Engineer: The target is the CBCO1 protein from Archelosauria, possibly just one domain of it: KLEEFLNFRQVKTSLKEAVLLDYYGSGFWWAKERDFTHLQLSGFMAVLNFVLENISTKHMTLEDNIKELGRAMAGIGESHSEKSGGLDFFSVDQAKAIISYLKSSLFQHYKLYEYLFHSPREELVIGIDVSNLYE

The starting design is a 74-residue minibinder: MSKEEIARAILRVFLRARNLEELYSGLYNIVKEADDDDDDDDKEYILQTIAILFIASGEGEEFLEDFIKLLKEN

Where do they meet?

Analyst: At a largely helical site. The binder's first helix lies along target Ser14, Ala18, Val19, Asp22 and Ser26 and reaches His109. Its third helix covers a hydrophobic patch of target Phe8, Val11, Leu15, Leu112 and Tyr115. All structures and binding outcomes here are computed, not measured. Each step is compared with the reference, the best design so far.

Engineer: Does A7G/L15F sacrifice predicted binding strength?

Analyst: Yes, it does. Binder Phe15 keeps the leucine's contact with target His109 and adds Leu112, but Gly7 loses the alanine's packing on target Ser14. Binder Arg16 also loses its hydrogen bond to target Ser26, and binder Thr49 its packing. Glycine may loosen the helix, or the ring may shift it; either replacement could be responsible.

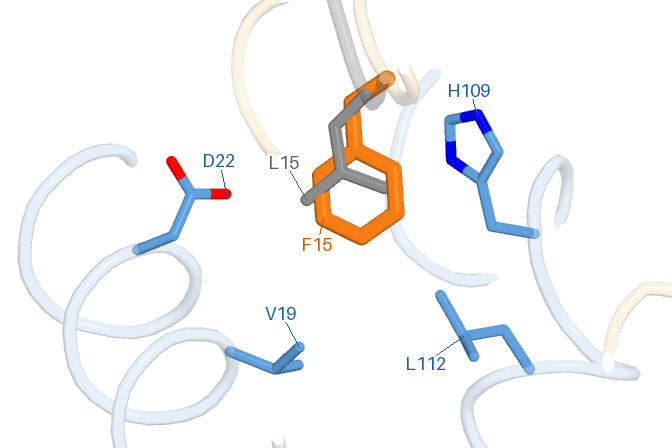
L15F with target Val19, Asp22, His109 and Leu112, the old side chain in gray, the new in orange and the target's residues in blue. Each close-up shows one of several predicted models, with close polar atoms joined by dashes; only those that persist from model to model count as bonds in the text.

Engineer: Does A56M/L64R reduce the modelled affinity?

Analyst: Yes, sharply. Binder Ala56 sits against target Tyr115, and Leu64, in the fourth helix, only grazes target Leu133. The variant cannot be placed reliably, so its contacts are unknown. Methionine may be too long for the alanine's space, or arginine may disturb the binder's own packing.

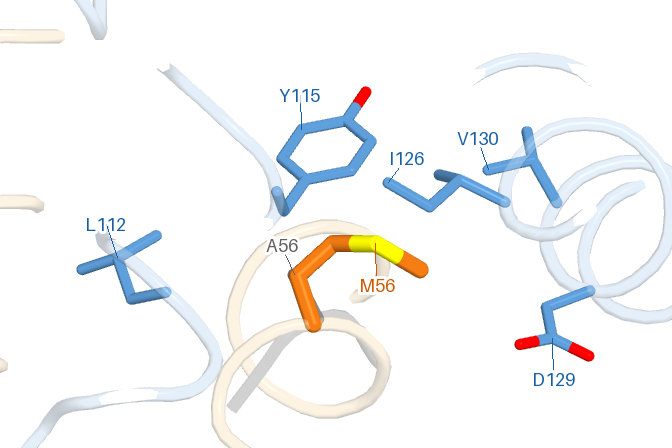
A56M with target Leu112, Tyr115 and Ile126.

Engineer: Is R8E/I52K bad news for predicted binding?

Analyst: Yes, it is bad news. Binder Glu8 keeps the arginine's contact with target Ala18 and adds a hydrogen bond to Ser14. However, where binder Ile52 touches target Phe8, Val11 and Tyr115, lysine retains only Phe8. A charge on that hydrophobic patch is a plausible cost, though the replacements are not separated.

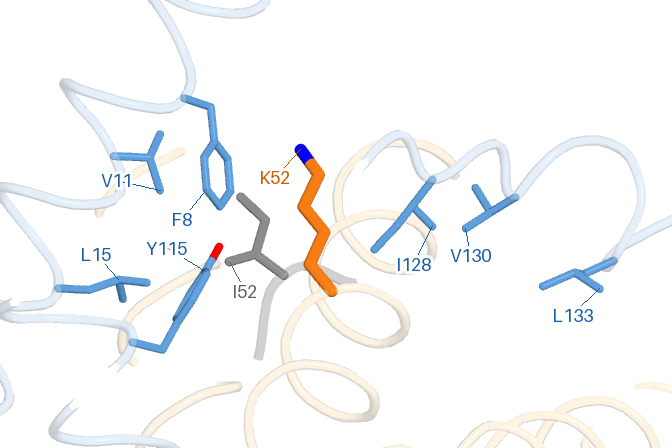
I52K with target Phe8, Val11, Leu15 and Tyr115.

Engineer: Is L53I expected to increase affinity?

Analyst: No, essentially no change is expected. Leucine at this third-helix position rests on target Leu15 and Leu112, while isoleucine reaches only Leu15. A similar hydrophobic side chain apparently serves about as well, but the reference stays.

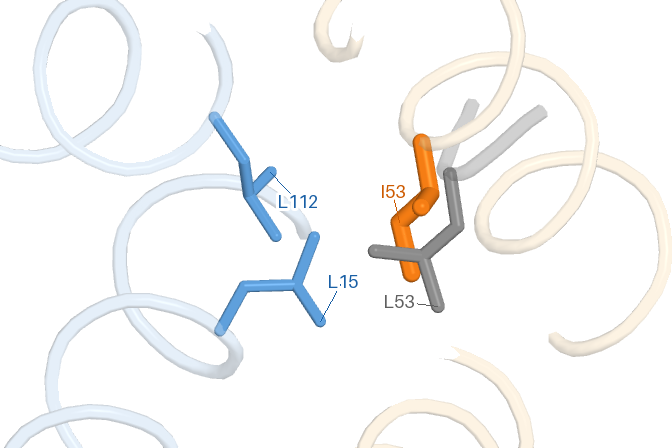
L53I with target Leu15 and Leu112.

Engineer: Does L11F/I52G leave predicted binding unchanged?

Analyst: No, it goes down, and the model finds no dependable arrangement for the complex. In the reference, binder Leu11 fits against target Ala18 and Val19, and Ile52 covers the hydrophobic patch. Phenylalanine could crowd the first spot, while glycine would leave the second bare.

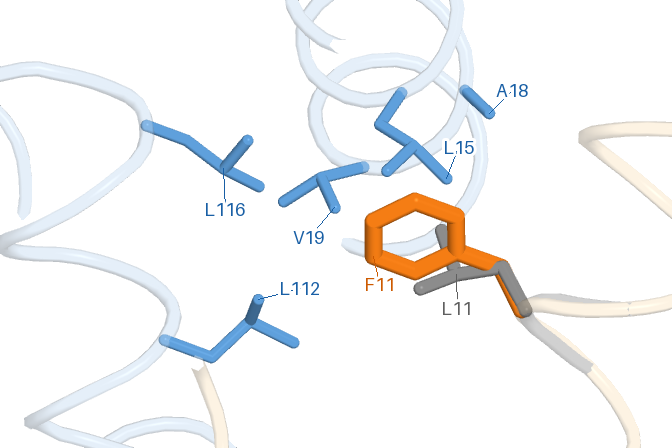
L11F, with the variant overlaid on the earlier design's pose, beside target Leu15, Ala18 and Val19.

Engineer: Does R16L/I55L bring stronger predicted binding than the reference?

Analyst: No, it weakens greatly, and again the placement is uncertain. Binder Arg16 forms a salt bridge with target Asp22 and a hydrogen bond with Ser26, and a leucine side chain can make neither. Binder Ile55 has no consistent target contact, so I suspect the lost polar group, without being able to clear I55L.

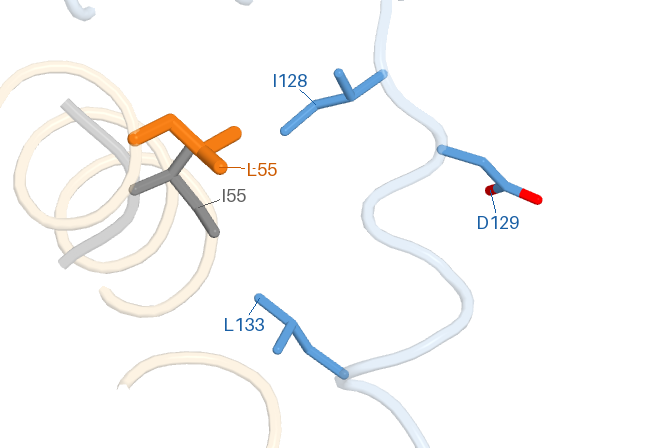
I55L with target Ile128, Asp129 and Leu133.

Engineer: Does R8H/S57N give up any modelled binding strength?

Analyst: No, strength is roughly preserved. Binder His8 leans on target Ala18 as the arginine does. At binder position 57, serine brushes target Lys111 and Leu112, and asparagine adds only a glancing contact with His109. Little changes, and neither replacement is kept.

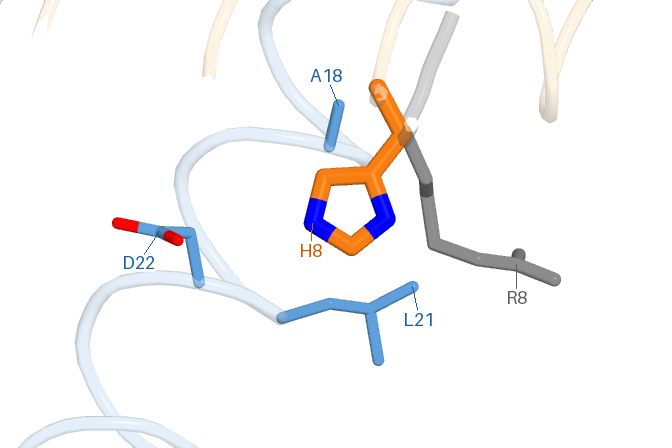
R8H with target Ala18, Leu21 and Asp22.

Engineer: Does R16H reduce the predicted affinity?

Analyst: No, it raises it, and this becomes the reference. The binder gives up its salt bridge to target Asp22 and its hydrogen bond to Ser26, but His16 both hydrogen-bonds to Asp22 and packs against it. A compact polar ring may fit here better than a long, flexible charged chain.

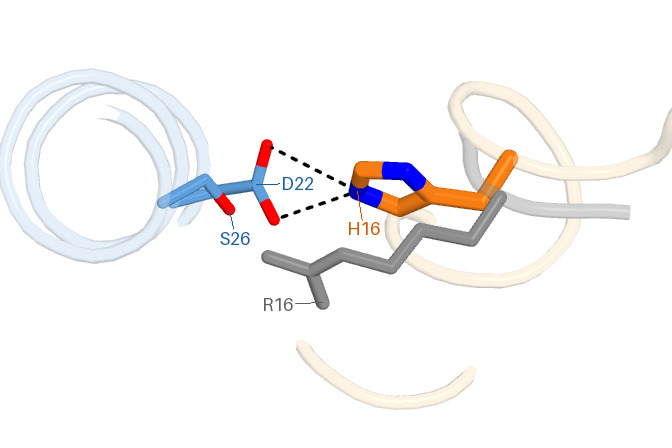
R16H with target Asp22 and Ser26.

Engineer: Is Q48R bad news for binding in the model?

Analyst: Neither good nor bad. Gln48, in the binder's third helix, hydrogen-bonds to target Tyr134, whereas arginine bonds to the backbone of Ile128 in a target loop. This looks like an even trade, and the glutamine stays.

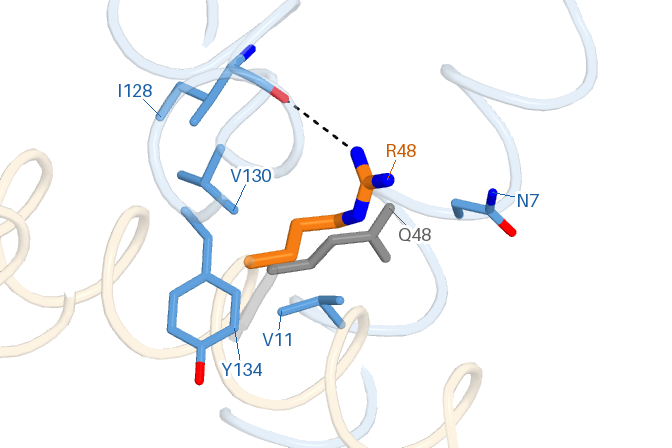
Q48R with target Ile128 and Tyr134.

Engineer: Is I6L/L11V expected to increase affinity?

Analyst: Yes, an increase is expected, and both are carried forward. Binder position 6 has no lasting target contact with either residue. Binder Val11 keeps the leucine's packing on target Ala18 and Val19 and adds Asp22, while binder His16 gains a hydrogen bond to target Ser26. In exchange, binder Thr49 loses its packing, and binder Leu15 a backbone hydrogen bond to target His109. The smaller valine may let the helix settle closer, though I6L could contribute.

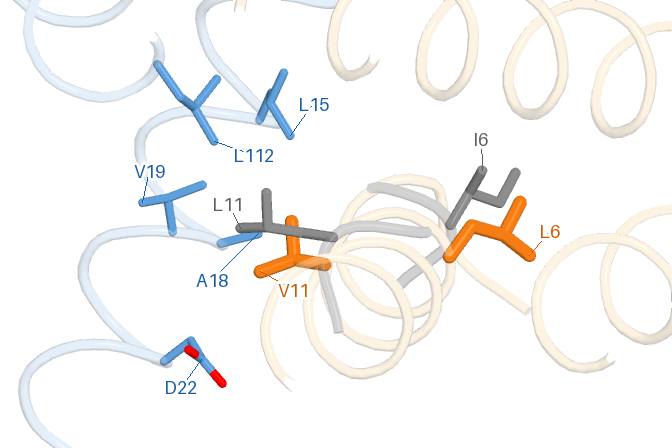
I6L/L11V with target Ala18, Val19 and Asp22.

Engineer: Does E33K/E44K leave modelled binding unchanged?

Analyst: No, it goes up, and the pair joins the reference. Binder Glu44, in the third helix, lies against target Tyr134; lysine instead forms a salt bridge with target Glu4. Position 33, in the binder's second helix, holds no regular target contact before or after. The new charge pair is the likeliest explanation, but the overall shift toward positive charge may also matter.

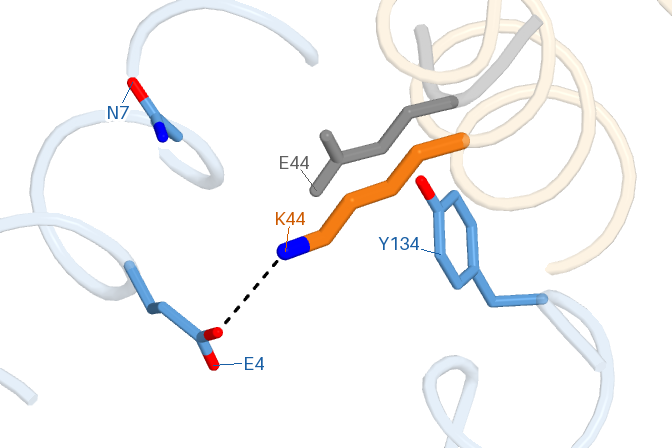
E44K with target Glu4, Asn7 and Tyr134.

Engineer: Does H16N bring stronger predicted binding than the reference?

Analyst: No, binding weakens. Binder Asn16 still hydrogen-bonds to target Asp22, but loses the histidine's packing on it and the bond to Ser26. A new contact between binder Leu15 and target Val19 does not make up for that. Polarity alone seems insufficient; the ring's shape and reach probably count.

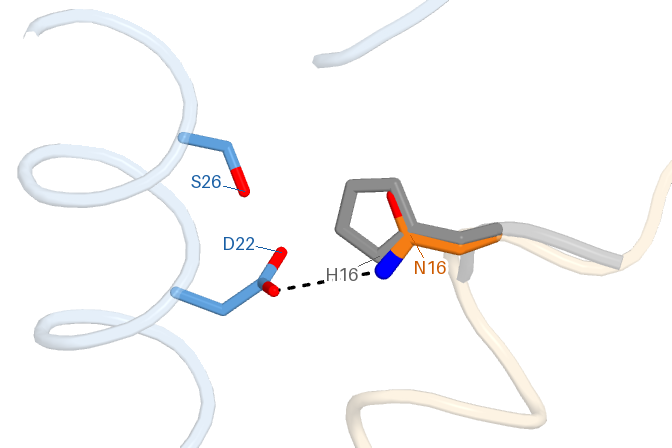
H16N with target Asp22 and Ser26.

Engineer: Does R8E/V11I sacrifice predicted strength?

Analyst: Yes, a great deal. Binder Glu8 adds target Leu21 to the arginine's Ala18 contact, and binder Ile11 adds target Leu15 to the valine's contacts. Elsewhere, binder Phe14 and Thr49 gain packing while Ile52 loses target Leu15. These contacts do not explain so large a drop. Glutamate near target Asp22 might be repelled, or isoleucine might be too bulky.

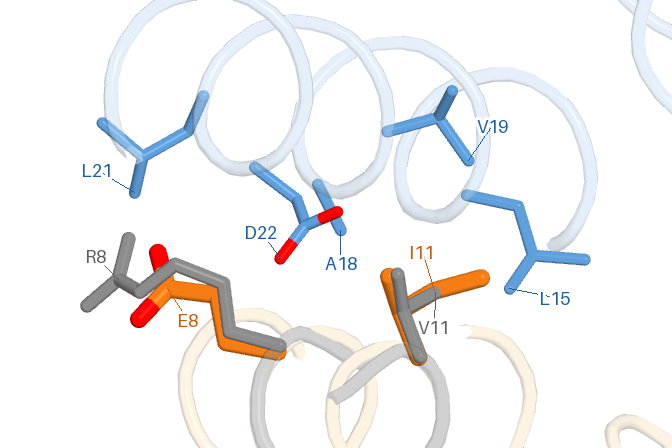
R8E/V11I with target Leu15, Ala18, Val19, Leu21 and Asp22.

Engineer: Does F14H reduce the computed affinity?

Analyst: Yes, it reduces it. Both rings at this first-helix position only skim target His109, so the contacts offer no explanation. Phenylalanine may support the binder's own hydrophobic core in a way the more polar histidine cannot.

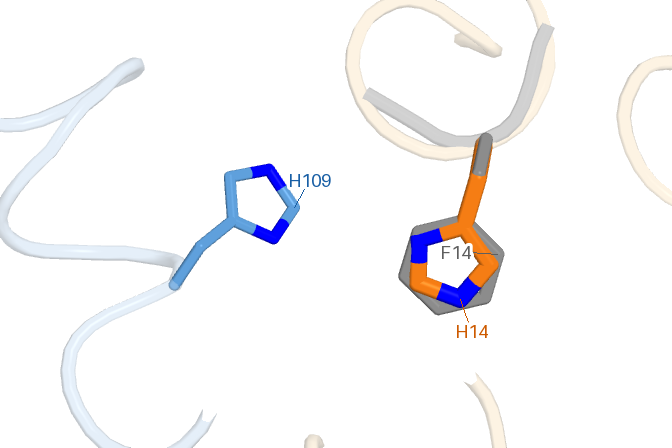
F14H with target His109.

Engineer: Is A7E/A56H bad news for predicted binding?

Analyst: Yes, it is, despite new hydrogen bonds. Binder Glu7 keeps the alanine's packing on target Ser14, adds Ala18, and bonds to Ser14 and the Leu15 backbone. Binder His56 stays on target Tyr115 and makes a backbone-to-backbone bond with Leu112. Binder Tyr45 also bonds to target Ser14. However, binder Arg8 loses target Ala18, and His16 stops packing on target Asp22. Perhaps larger polar groups at these close contacts cost more to bury than their bonds repay.

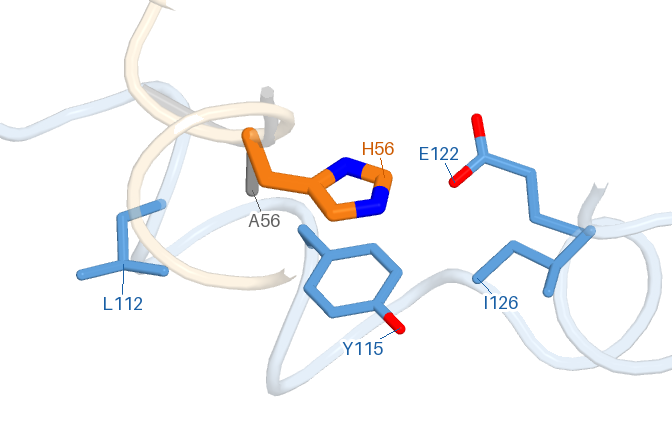
A56H with target Leu112, Tyr115, Glu122 and Ile126.

Engineer: Is F14V/L64P expected to increase affinity?

Analyst: No, a large decrease is expected. Binder Val14 skims target His109 as phenylalanine does, position 64 has no sustained target contact either way, and binder Thr49 gains packing on target Leu15. The cause may therefore lie within the binder: proline disrupts helices, and valine could leave a gap where the ring was.

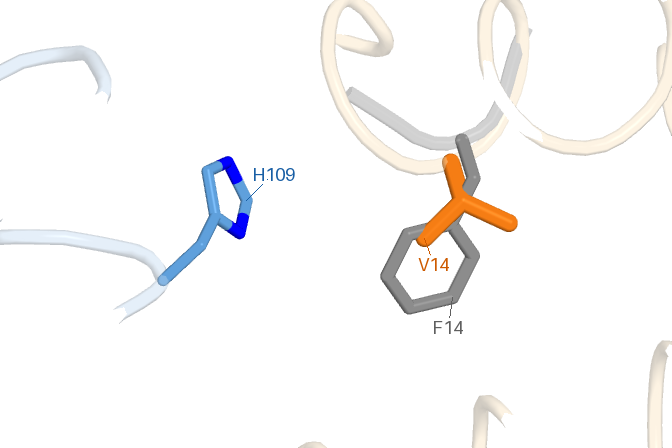
F14V with target His109.

Engineer: Which design is best overall?

Analyst: The one carrying I6L/L11V/R16H/E33K/E44K, with a confidently modelled interface and far better predicted binding than the start: MSKEELARAIVRVFLHARNLEELYSGLYNIVKKADDDDDDDDKKYILQTIAILFIASGEGEEFLEDFIKLLKEN

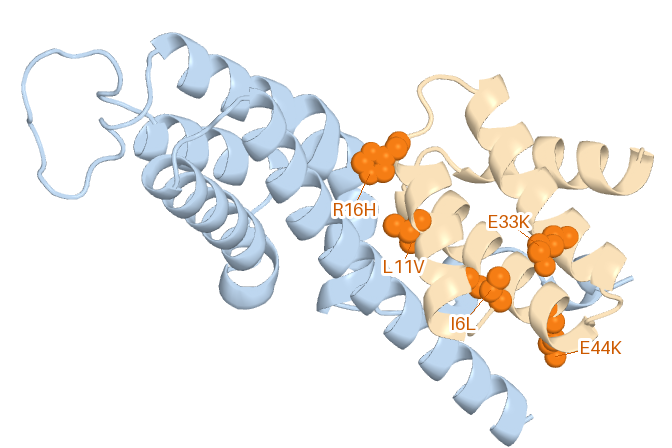
The whole final complex, with the target in pale blue, the binder in pale orange and the side chains that differ from the start as orange spheres.

Engineer: What does this target want from a binder?

Analyst: The predictions favor hydrophobic coverage with well-placed polar partners. Binder Tyr45, Gln48, Ile52 and Leu53 together cover target Phe8, Val11, Leu15, Leu112 and Val130, with isoleucine tolerated at 53. Binder Ile55 and Ile68 extend that surface to target Ile126 and Leu133, and binder Leu15 rests on target His109.

Small side chains appear to suit binder positions 7, 11 and 56: alanine against target Ser14, valine against Ala18 and Val19, and alanine against Tyr115. Histidine at binder position 16, facing target Asp22 and Ser26, is the best-supported choice, since it beats arginine and asparagine in single replacements. Lysine at binder position 44 complements target Glu4, though that gain is shared with E33K.

The predictions argue for keeping binder Phe14 and Leu64, although they hardly engage the target. They also suggest avoiding glutamate at binder position 8, lysine or glycine at 52, leucine at 16, glycine at 7, and added bulk at 7, 11, 15 or 56. Those warnings come from paired replacements, so each is tentative. Extra contacts alone do not ensure stronger predicted binding.